Biochemist: Our target is a helix-turn-helix transcriptional regulator, or perhaps one domain of it, from a protein family best known for binding DNA. The binder is a nanobody, numbered here straight along its chain.
Target sequence: MLDFWLNVKERLDDNDISQKELAAAINESYNTLQSWITKDRLPNAEQAVNIARVLKTSVEYLVTKKDLNFKKDNSRTIALLEQAIESLR
Starting nanobody: EVQLVESGGGLVQTGDSLRLSCAASGSDSSVVRTAWFRQAPGKQRELVARVRHTGRLEYADFAKVRFTISRDTAKQTVYLQMSSLRPEDTAVYYCAVKRFFDWYWGQGTQVTVSS

Modelled complex:
Amino acid sequence: MLDFWLNVKERLDDNDISQKELAAAINESYNTLQSWITKDRLPNAEQAVNIARVLKTSVEYLVTKKDLNFKKDNSRTIALLEQAIESLR
Amino acid sequence: EVQLVESGGGLVQTGDSLRLSCAASGSDSSVVRTAWFRQAPGKQRELVARVRHTGRLEYADFAKVRFTISRDTAKQTVYLQMSSLRPEDTAVYYCAVKRFFDWYWGQGTQVTVSS
Repeated sequence: MLDFWLNVKERLDDNDISQKELAAAINESYNTLQSWITKDRLPNAEQAVNIARVLKTSVEYLVTKKDLNFKKDNSRTIALLEQAIESLR
Repeated sequence: EVQLVESGGGLVQTGDSLRLSCAASGSDSSVVRTAWFRQAPGKQRELVARVRHTGRLEYADFAKVRFTISRDTAKQTVYLQMSSLRPEDTAVYYCAVKRFFDWYWGQGTQVTVSS
């Protein structure tokens, strides 16, 4: 199975979202979405953008499991901010 | 949007059973992802039980043996059957449904368990 669909399925499970709900949100029938997944068919660019937007993530993340432009520094930045807050107490 | 109305709360004694109900209504009546939460005075709201979209049931440790969540999708109703109630179960119990990334809450129903 393509990494794209594995990562979509993981995101759905992490957020307790069904494939029927995803299909409705992207204006596709459930059967159409099921066909894409079961045939392991990579969506076109517009379909991929719609899926990513509905799942509140990026196409880059769904394809690579990485979002280097936006995520690389955030967790480190958050940890540094938390340490700074603790030091002011 | 979905509206939730809890009922069935009240004052009971230790060891009693109580069944909470939650009626869902509004333009989106699906109760696919449902949960019960509770909040005791001065404490944070905590999960009691939930039904995942797959139908899988999940319970907090304190609820695993004594409480049962269920739903009747035809009636758009969610239930929490509570048995062997204890004073520590005293709280406001909230019904919740999740729509995508959004949670919708009822107003809560008070359960008070006296010793």
How does this starting design sit?

Structural biologist: It covers a patch of target helix and loop centered on Asp16, Ile17 and Ser18. Two kinds of surface meet there. One is acidic, with target Asp13, Asp16 and Glu21 facing binder Arg33 in CDR1 and Arg52 in CDR2. The other is greasy, with target Ile17, Ala25, Val54 and Leu55 facing binder Phe100 and Phe101 in CDR3. His53 in CDR2 sits over the loop, and Lys98 in CDR3 reaches the backbone of target Asn15. Everything we discuss, structures and binding effects alike, is computed by a model, not measured at the bench.

Biochemist: The first variant carries arginine 52 to leucine and phenylalanine 100 to valine. Arg52 forms salt bridges with target Asp13 and Asp16, while Phe100 packs against target Ile17, Glu21, Ala25 and Val54. What happens?

Structural biologist: It is predicted to bind worse than the starting design, which remains the template. The model gives no reliable placement for either new side chain. Leucine cannot pair with acids and valine fills less space, so both may contribute; the pair can't be separated.

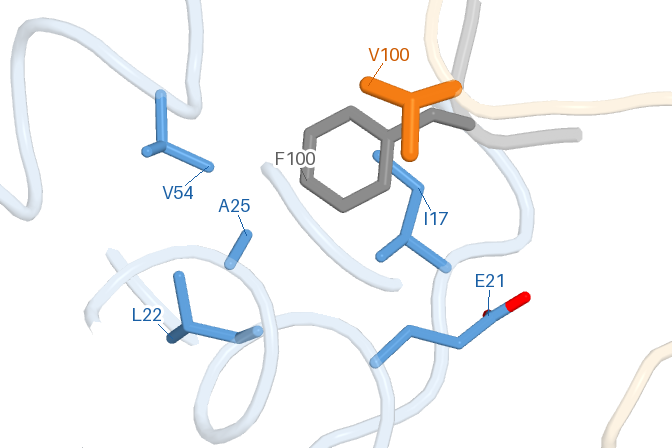
Phenylalanine 100 to valine, with the old side chain gray, the new one orange and target residues, including Ile17, Ala25 and Val54, blue. Each close-up shows one of several predicted models, with close polar atoms joined by dashes; a bond that most other predictions lack is treated as absent in the text.

Biochemist: Next, arginine 33 to tyrosine with histidine 53 to serine. Arg33 bonds to the backbone of target Asp16 and forms a salt bridge with target Glu21. His53 lies on target Asp16, Ile17 and Ser18, and its own backbone hydrogen-bonds to Asp16.

Structural biologist: The modelled interface deteriorates, so the template stands. Neither new residue is placed with confidence. A plausible reason is the loss of a positive charge facing Glu21 together with a smaller side chain over the loop.

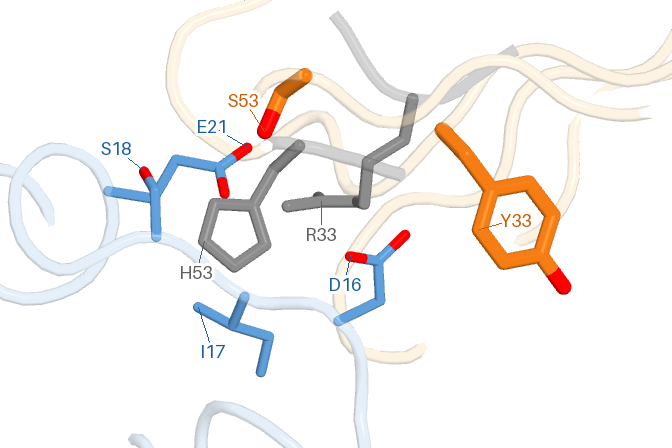
Arginine 33 to tyrosine and histidine 53 to serine, laid onto the earlier pose near target Asp16, Ile17, Ser18 and Glu21.

Biochemist: Valine 51 to isoleucine, alone, is a gentler mutation. Val51 is in CDR2 and only grazes target Asp16.

Structural biologist: Predicted binding is essentially unchanged, and the template is kept. Ile51 makes the same glancing contact, and one extra carbon at the margin probably matters little.

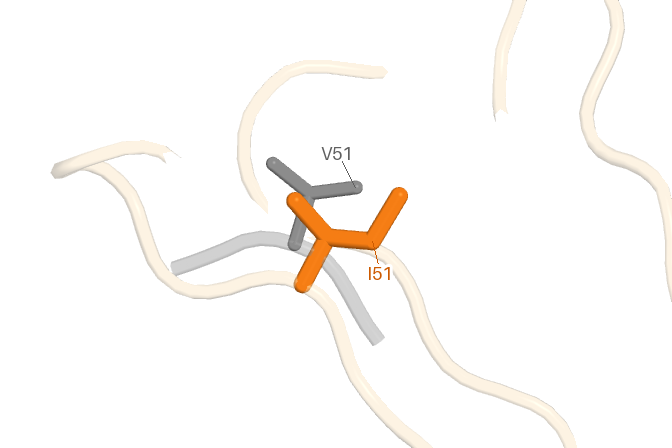
Valine 51 to isoleucine, with no target residue close enough to be drawn.

Biochemist: Now arginine 56 to histidine and phenylalanine 101 to glutamine. Arg56, in CDR2, has a marginal contact with target Asp13; Phe101 packs on target Asn15, Ile17, Leu55 and Lys56.

Structural biologist: This variant is predicted to destabilize the complex, and the template doesn't change. The new side chains have no dependable position. Polar glutamine is likely a poor substitute for an aromatic ring beside Ile17 and Leu55, though histidine 56 could also play a part.

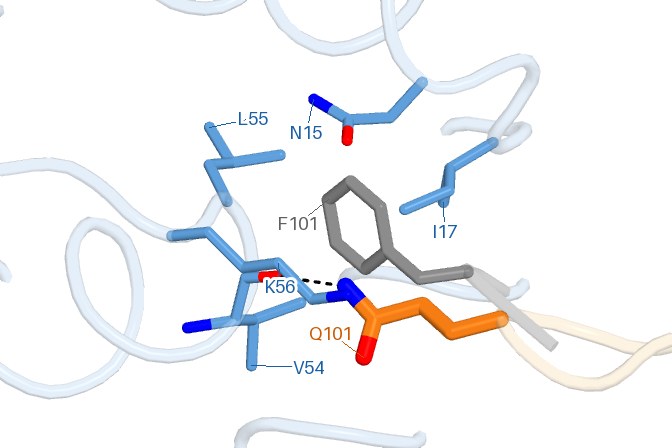
Phenylalanine 101 to glutamine, near target Asn15, Ile17, Val54, Leu55 and Lys56.

Biochemist: What if arginine 52 becomes tryptophan, and phenylalanine 101 becomes proline? That touches the acid-facing arginine and the greasy contact at once.

Structural biologist: The modelled interaction gets weaker, and we stay with the template. Again, neither replacement is confidently placed. Tryptophan has bulk but no positive charge for the target's acids, and proline is much smaller than phenylalanine; either could be responsible.

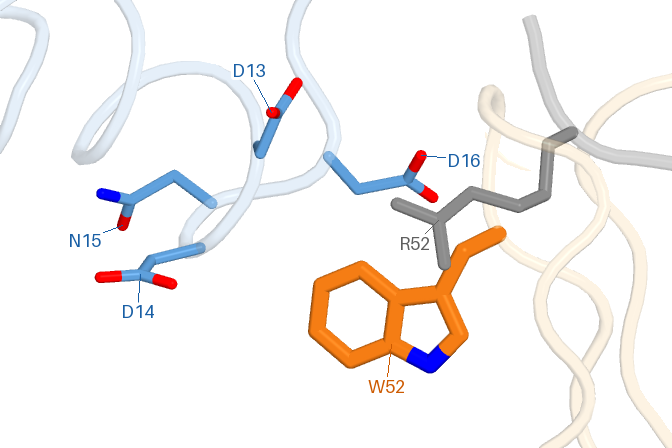
Arginine 52 to tryptophan, near target Asp13, Asp14, Asn15 and Asp16.

Biochemist: Histidine 53 to arginine would put another positive charge near target Asp16. It comes with glutamate 58 to aspartate, at a CDR2 position with no steady target contact.

Structural biologist: There is no real change in predicted binding, so the template holds. Arg53 gains a salt bridge with target Asp16, and its backbone bond there survives. Yet Arg52 loses its salt bridges with target Asp13 and Asp16 and its bond to the Asp13 backbone. The gain and the losses may roughly cancel.

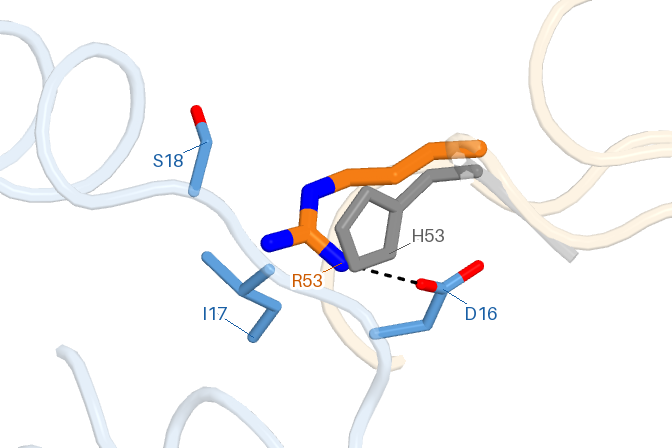
Histidine 53 to arginine, with the old binder laid onto the new pose near target Asp16, Ile17 and Ser18.

Biochemist: Arginine 52 to serine, plus arginine 56 to methionine, removes two positive charges from CDR2. Arg52 has the salt bridges; Arg56 only skims target Asp13.

Structural biologist: It is predicted to bind worse, and the template is retained. The model can't settle either side chain. Serine is short and uncharged, which probably costs the pairing with target Asp13 and Asp16, but methionine 56 isn't cleared.

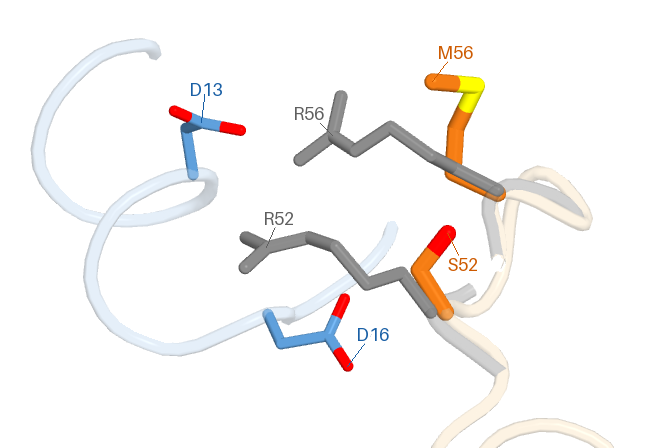
Arginine 52 to serine and arginine 56 to methionine, laid onto the earlier pose near target Asp13 and Asp16.

Biochemist: Here is arginine 56 to lysine with phenylalanine 100 to leucine: one keeps its charge, the other its greasiness.

Structural biologist: The modelled interface is about as good as before, and the template carries on. Leu100 still packs on target Glu21, Ala25 and Val54, and its backbone gains a bond to Glu21, but the Ile17 contact goes. Lys56 has no steady contact. Leucine is perhaps large and greasy enough to do most of the ring's work.

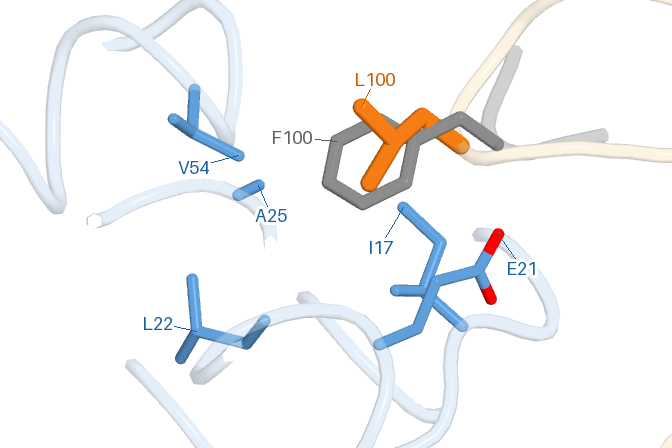
Phenylalanine 100 to leucine, near target Ile17, Glu21, Leu22, Ala25 and Val54.

Biochemist: Arginine 33 to threonine is a single mutation, so it isolates the position. It gives up the side chain that pairs with target Glu21.

Structural biologist: This one is predicted to bind better, and it becomes the template. Thr33 hydrogen-bonds to target Asp16 but can't form the salt bridge. Nearby, Val31 now reaches target Ser18 and Lys20, and Val32 packs on Glu21, while Arg52 loses its contacts with Asp13. The new CDR1 contacts may outweigh those losses, though the contacts alone don't settle it.

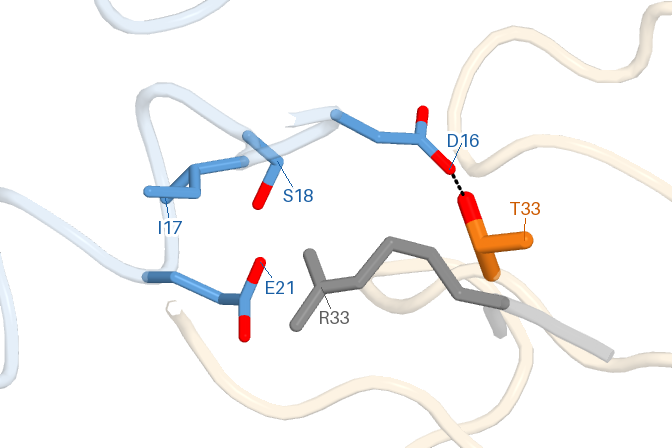
Arginine 33 to threonine, near target Asp16, Ile17, Ser18 and Glu21.

Biochemist: On the threonine template, valine 31 to tyrosine and histidine 53 to arginine. Val31's backbone bonds to target Ser18 and its side chain packs on target Lys20; His53 still covers the loop.

Structural biologist: The modelled interaction gets much weaker, so the threonine design remains the template. Both new residues lack a trustworthy pose. Two larger side chains may crowd the loop, but the variant doesn't say which matters more.

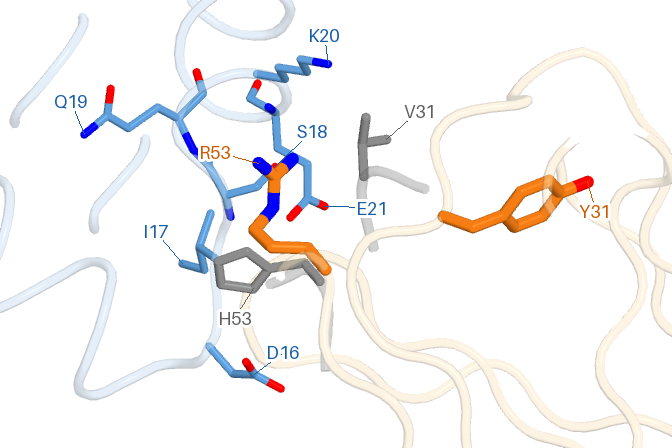
Valine 31 to tyrosine and histidine 53 to arginine, laid onto the earlier pose near target Asp16, Ser18, Lys20 and Glu21.

Biochemist: Turning to CDR3, lysine 98 to leucine and arginine 99 to aspartate. Lys98 bonds to the backbone of target Asn15, and Arg99 forms a salt bridge with target Glu21.

Structural biologist: It is predicted to destabilize the complex severely; the template is untouched. No confident placement emerges. Leucine can't make lysine's hydrogen bond, and aspartate would bring negative charge towards Glu21, so either or both could hurt.

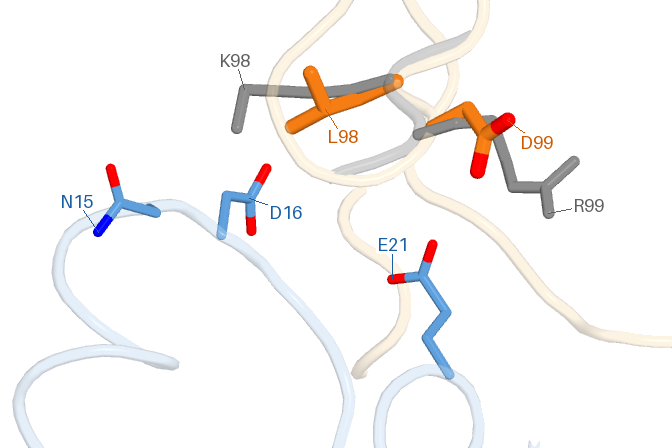
Lysine 98 to leucine and arginine 99 to aspartate, laid onto the earlier pose near target Asn15, Asp16 and Glu21.

Biochemist: Does arginine suit position 33 now? This variant has threonine 33 to arginine and valine 31 to leucine.

Structural biologist: Predicted binding is worse, and threonine stays in the template. Arg33 regains its salt bridge with target Glu21, and Arg50 and Arg52 pick up contacts with Asp16 and Asp13. Against that, position 31 loses its hold on Ser18 and Lys20, and Val32 leaves Glu21. Those lost CDR1 contacts may matter, but a longer contact list clearly isn't enough.

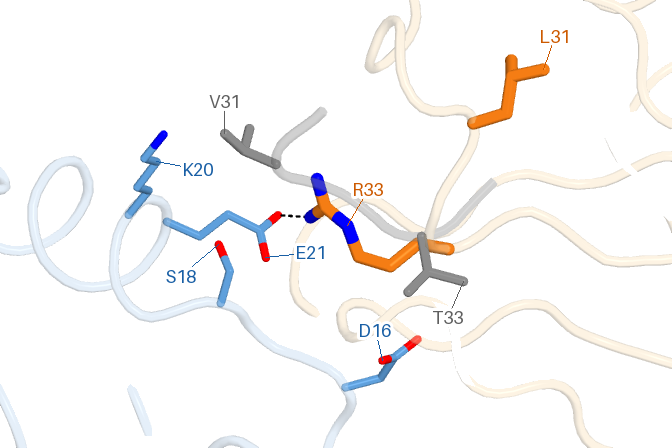
Threonine 33 to arginine and valine 31 to leucine, near target Asp16, Ser18, Lys20 and Glu21.

Biochemist: Histidine 53 to tyrosine and lysine 98 to arginine: an aromatic swap over the loop and a charge-preserving one beside target Asn15.

Structural biologist: The modelled interface deteriorates sharply, and the template survives. Neither side chain is placed reliably. Both replacements are bulkier, so poor fit is a reasonable guess, with the blame unassigned.

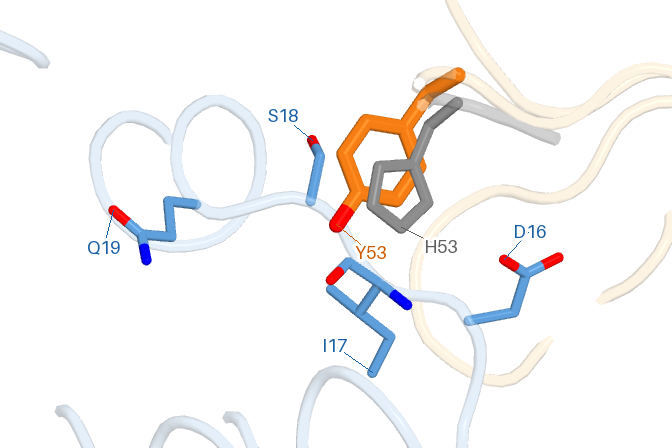
Histidine 53 to tyrosine, laid onto the earlier pose near target Asp16, Ile17, Ser18 and Gln19.

Biochemist: Next, threonine 33 to lysine with phenylalanine 101 to tryptophan. Thr33 touches target Asp16; Phe101 packs on target Asn15, Ile17, Leu55 and Lys56.

Structural biologist: The modelled interaction gets stronger, and this variant is the new template. Lys33 bonds to the backbone of target Asp16 and forms a salt bridge with Glu21. Trp101 keeps all of Phe101's packing and adds a bond to the Val54 backbone. Added charge pairing and a larger aromatic surface may both help, but the credit is shared.

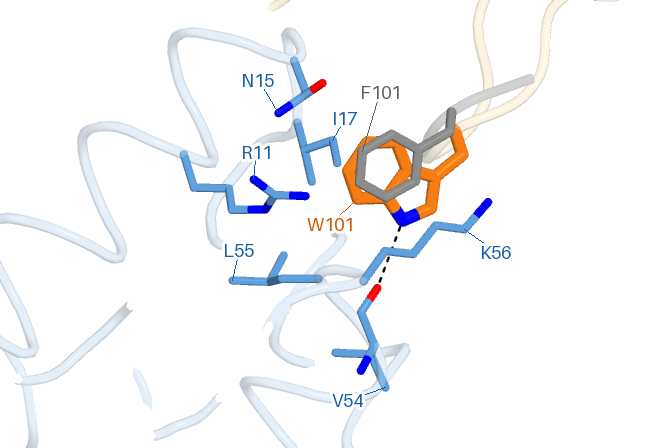
Phenylalanine 101 to tryptophan, near target Arg11, Asn15, Ile17, Val54, Leu55 and Lys56.

Biochemist: Phenylalanine 100 to lysine, by itself, tests charge in the greasy pocket. In this template Phe100 packs on target Ile17, Glu21, Ala25 and Val54, and its backbone bonds to Glu21.

Structural biologist: It is predicted to bind far worse, so Phe100 stays in the template. Lys100 keeps only faint contacts, and none with Val54. Despite Glu21 nearby, a charged chain probably suits this greasy surface badly.

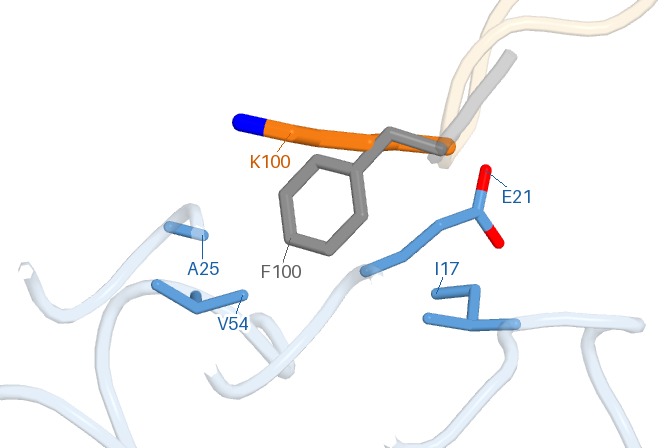
Phenylalanine 100 to lysine, near target Ile17, Glu21, Ala25 and Val54.

Biochemist: How about valine 31 to leucine with arginine 99 to glutamine? In the current template Val31 has no steady target contact, and Arg99 just grazes target Glu21.

Structural biologist: The variant is predicted to stabilize the complex, and it becomes the template. Leu31 still has no steady contact and Gln99 still only grazes Glu21. The contacts don't explain the gain, nor can it be assigned to one mutation.

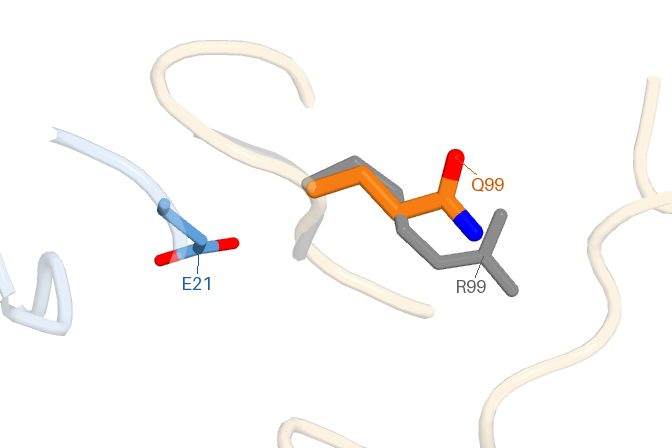
Arginine 99 to glutamine, near target Glu21.

Biochemist: Histidine 53 to valine and phenylalanine 100 to isoleucine replace two rings with branched, greasy side chains.

Structural biologist: Predicted binding drops heavily, and both rings stay in the template. Val53 keeps its backbone bond to target Asp16 but loses Ile17. Ile100 loses Ala25, Val54 and the backbone bond to Glu21. Less surface to pack with is a likely reason, though the shares are unknown.

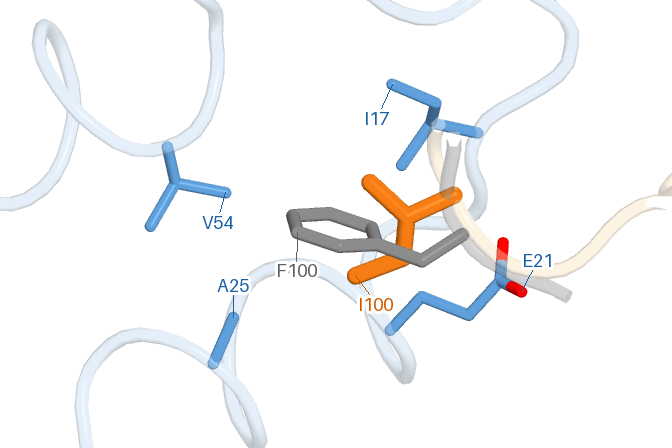
Phenylalanine 100 to isoleucine, near target Ile17, Glu21, Ala25 and Val54.

Biochemist: Glutamine 99 to alanine and phenylalanine 100 to aspartate trims a marginal contact and puts an acid where the ring packs.

Structural biologist: The modelled interface gets far worse, leaving the template as it is. Neither residue has a convincing pose. Aspartate is small, and its negative charge would sit badly among greasy residues and near target Glu21; alanine's share is unclear.

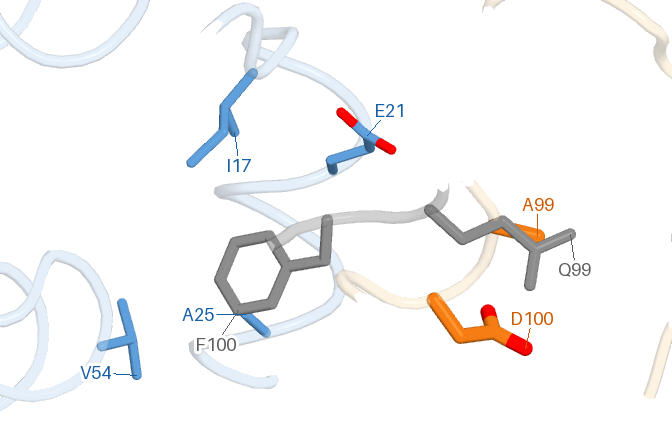
Glutamine 99 to alanine and phenylalanine 100 to aspartate, laid onto the earlier pose near target Ile17, Glu21, Ala25 and Val54.

Biochemist: Last, tryptophan 101 to arginine, alone. Trp101 packs on target Asn15, Ile17, Leu55 and Lys56 and bonds to the Val54 backbone.

Structural biologist: It is predicted to bind far worse, and the template stands. Arg101 keeps the Val54 bond and gains one to target Asn15, but loses Leu55 and brings its positive charge close to Lys56. Like-charge repulsion and lost aromatic packing probably outweigh the new bond.

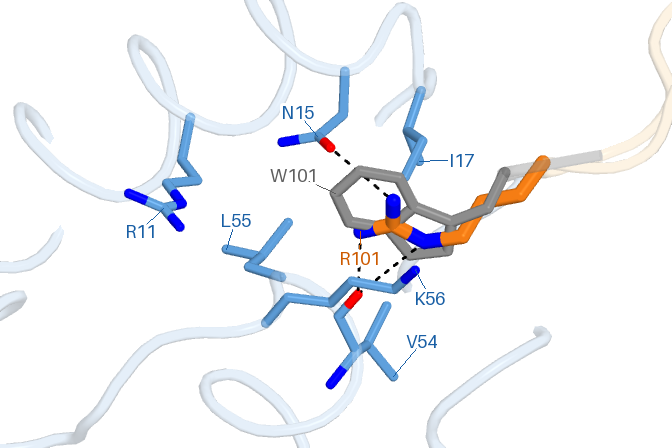
Tryptophan 101 to arginine, near target Asn15, Ile17, Val54, Leu55 and Lys56.

Biochemist: So which design finishes on top?

Structural biologist: The one with Leu31, Lys33, Gln99 and Trp101. It is predicted to bind far better than the starting design, with moderate confidence in its modelled interface.
Final nanobody: EVQLVESGGGLVQTGDSLRLSCAASGSDSSLVKTAWFRQAPGKQRELVARVRHTGRLEYADFAKVRFTISRDTAKQTVYLQMSSLRPEDTAVYYCAVKQFWDWYWGQGTQVTVSS

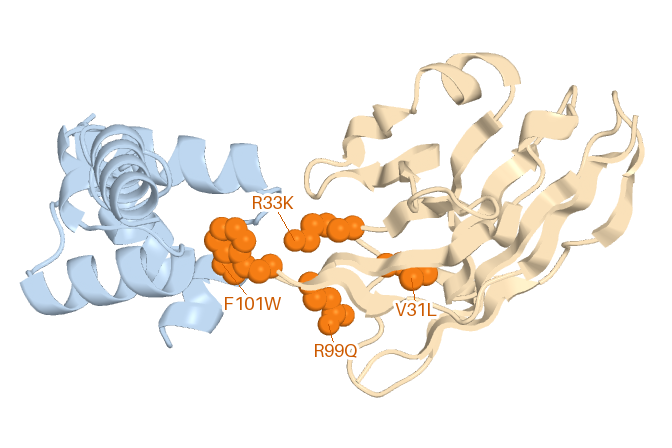
The whole final complex, with the target pale blue, the binder pale orange and the side chains that differ from the start shown as orange spheres.

Biochemist: What does this target want from a binder?

Structural biologist: The predictions favor a greasy CDR3 tip flanked by positive charge. Position 100 wants a large greasy side chain: phenylalanine is the safest choice, leucine holds up in one pairing, and lysine alone is very costly. Position 101 favors a broad aromatic, with tryptophan promising but tested alongside Lys33. Avoid arginine there, so close to target Lys56.

For the acidic patch, keep Arg52; leucine, tryptophan and serine all accompany weaker predictions, though never alone. Position 33 depends on context: threonine beats arginine in the starting design, and lysine does well beside Trp101. Keep His53 over the loop and Lys98 beside target Asn15, since no replacement there comes with a gain, again only in pairs. At the rim, Val51 tolerates isoleucine, while the benefit of Leu31 with Gln99 remains unexplained. Above all, don't just count contacts: a restored salt bridge can still come with weaker predicted binding.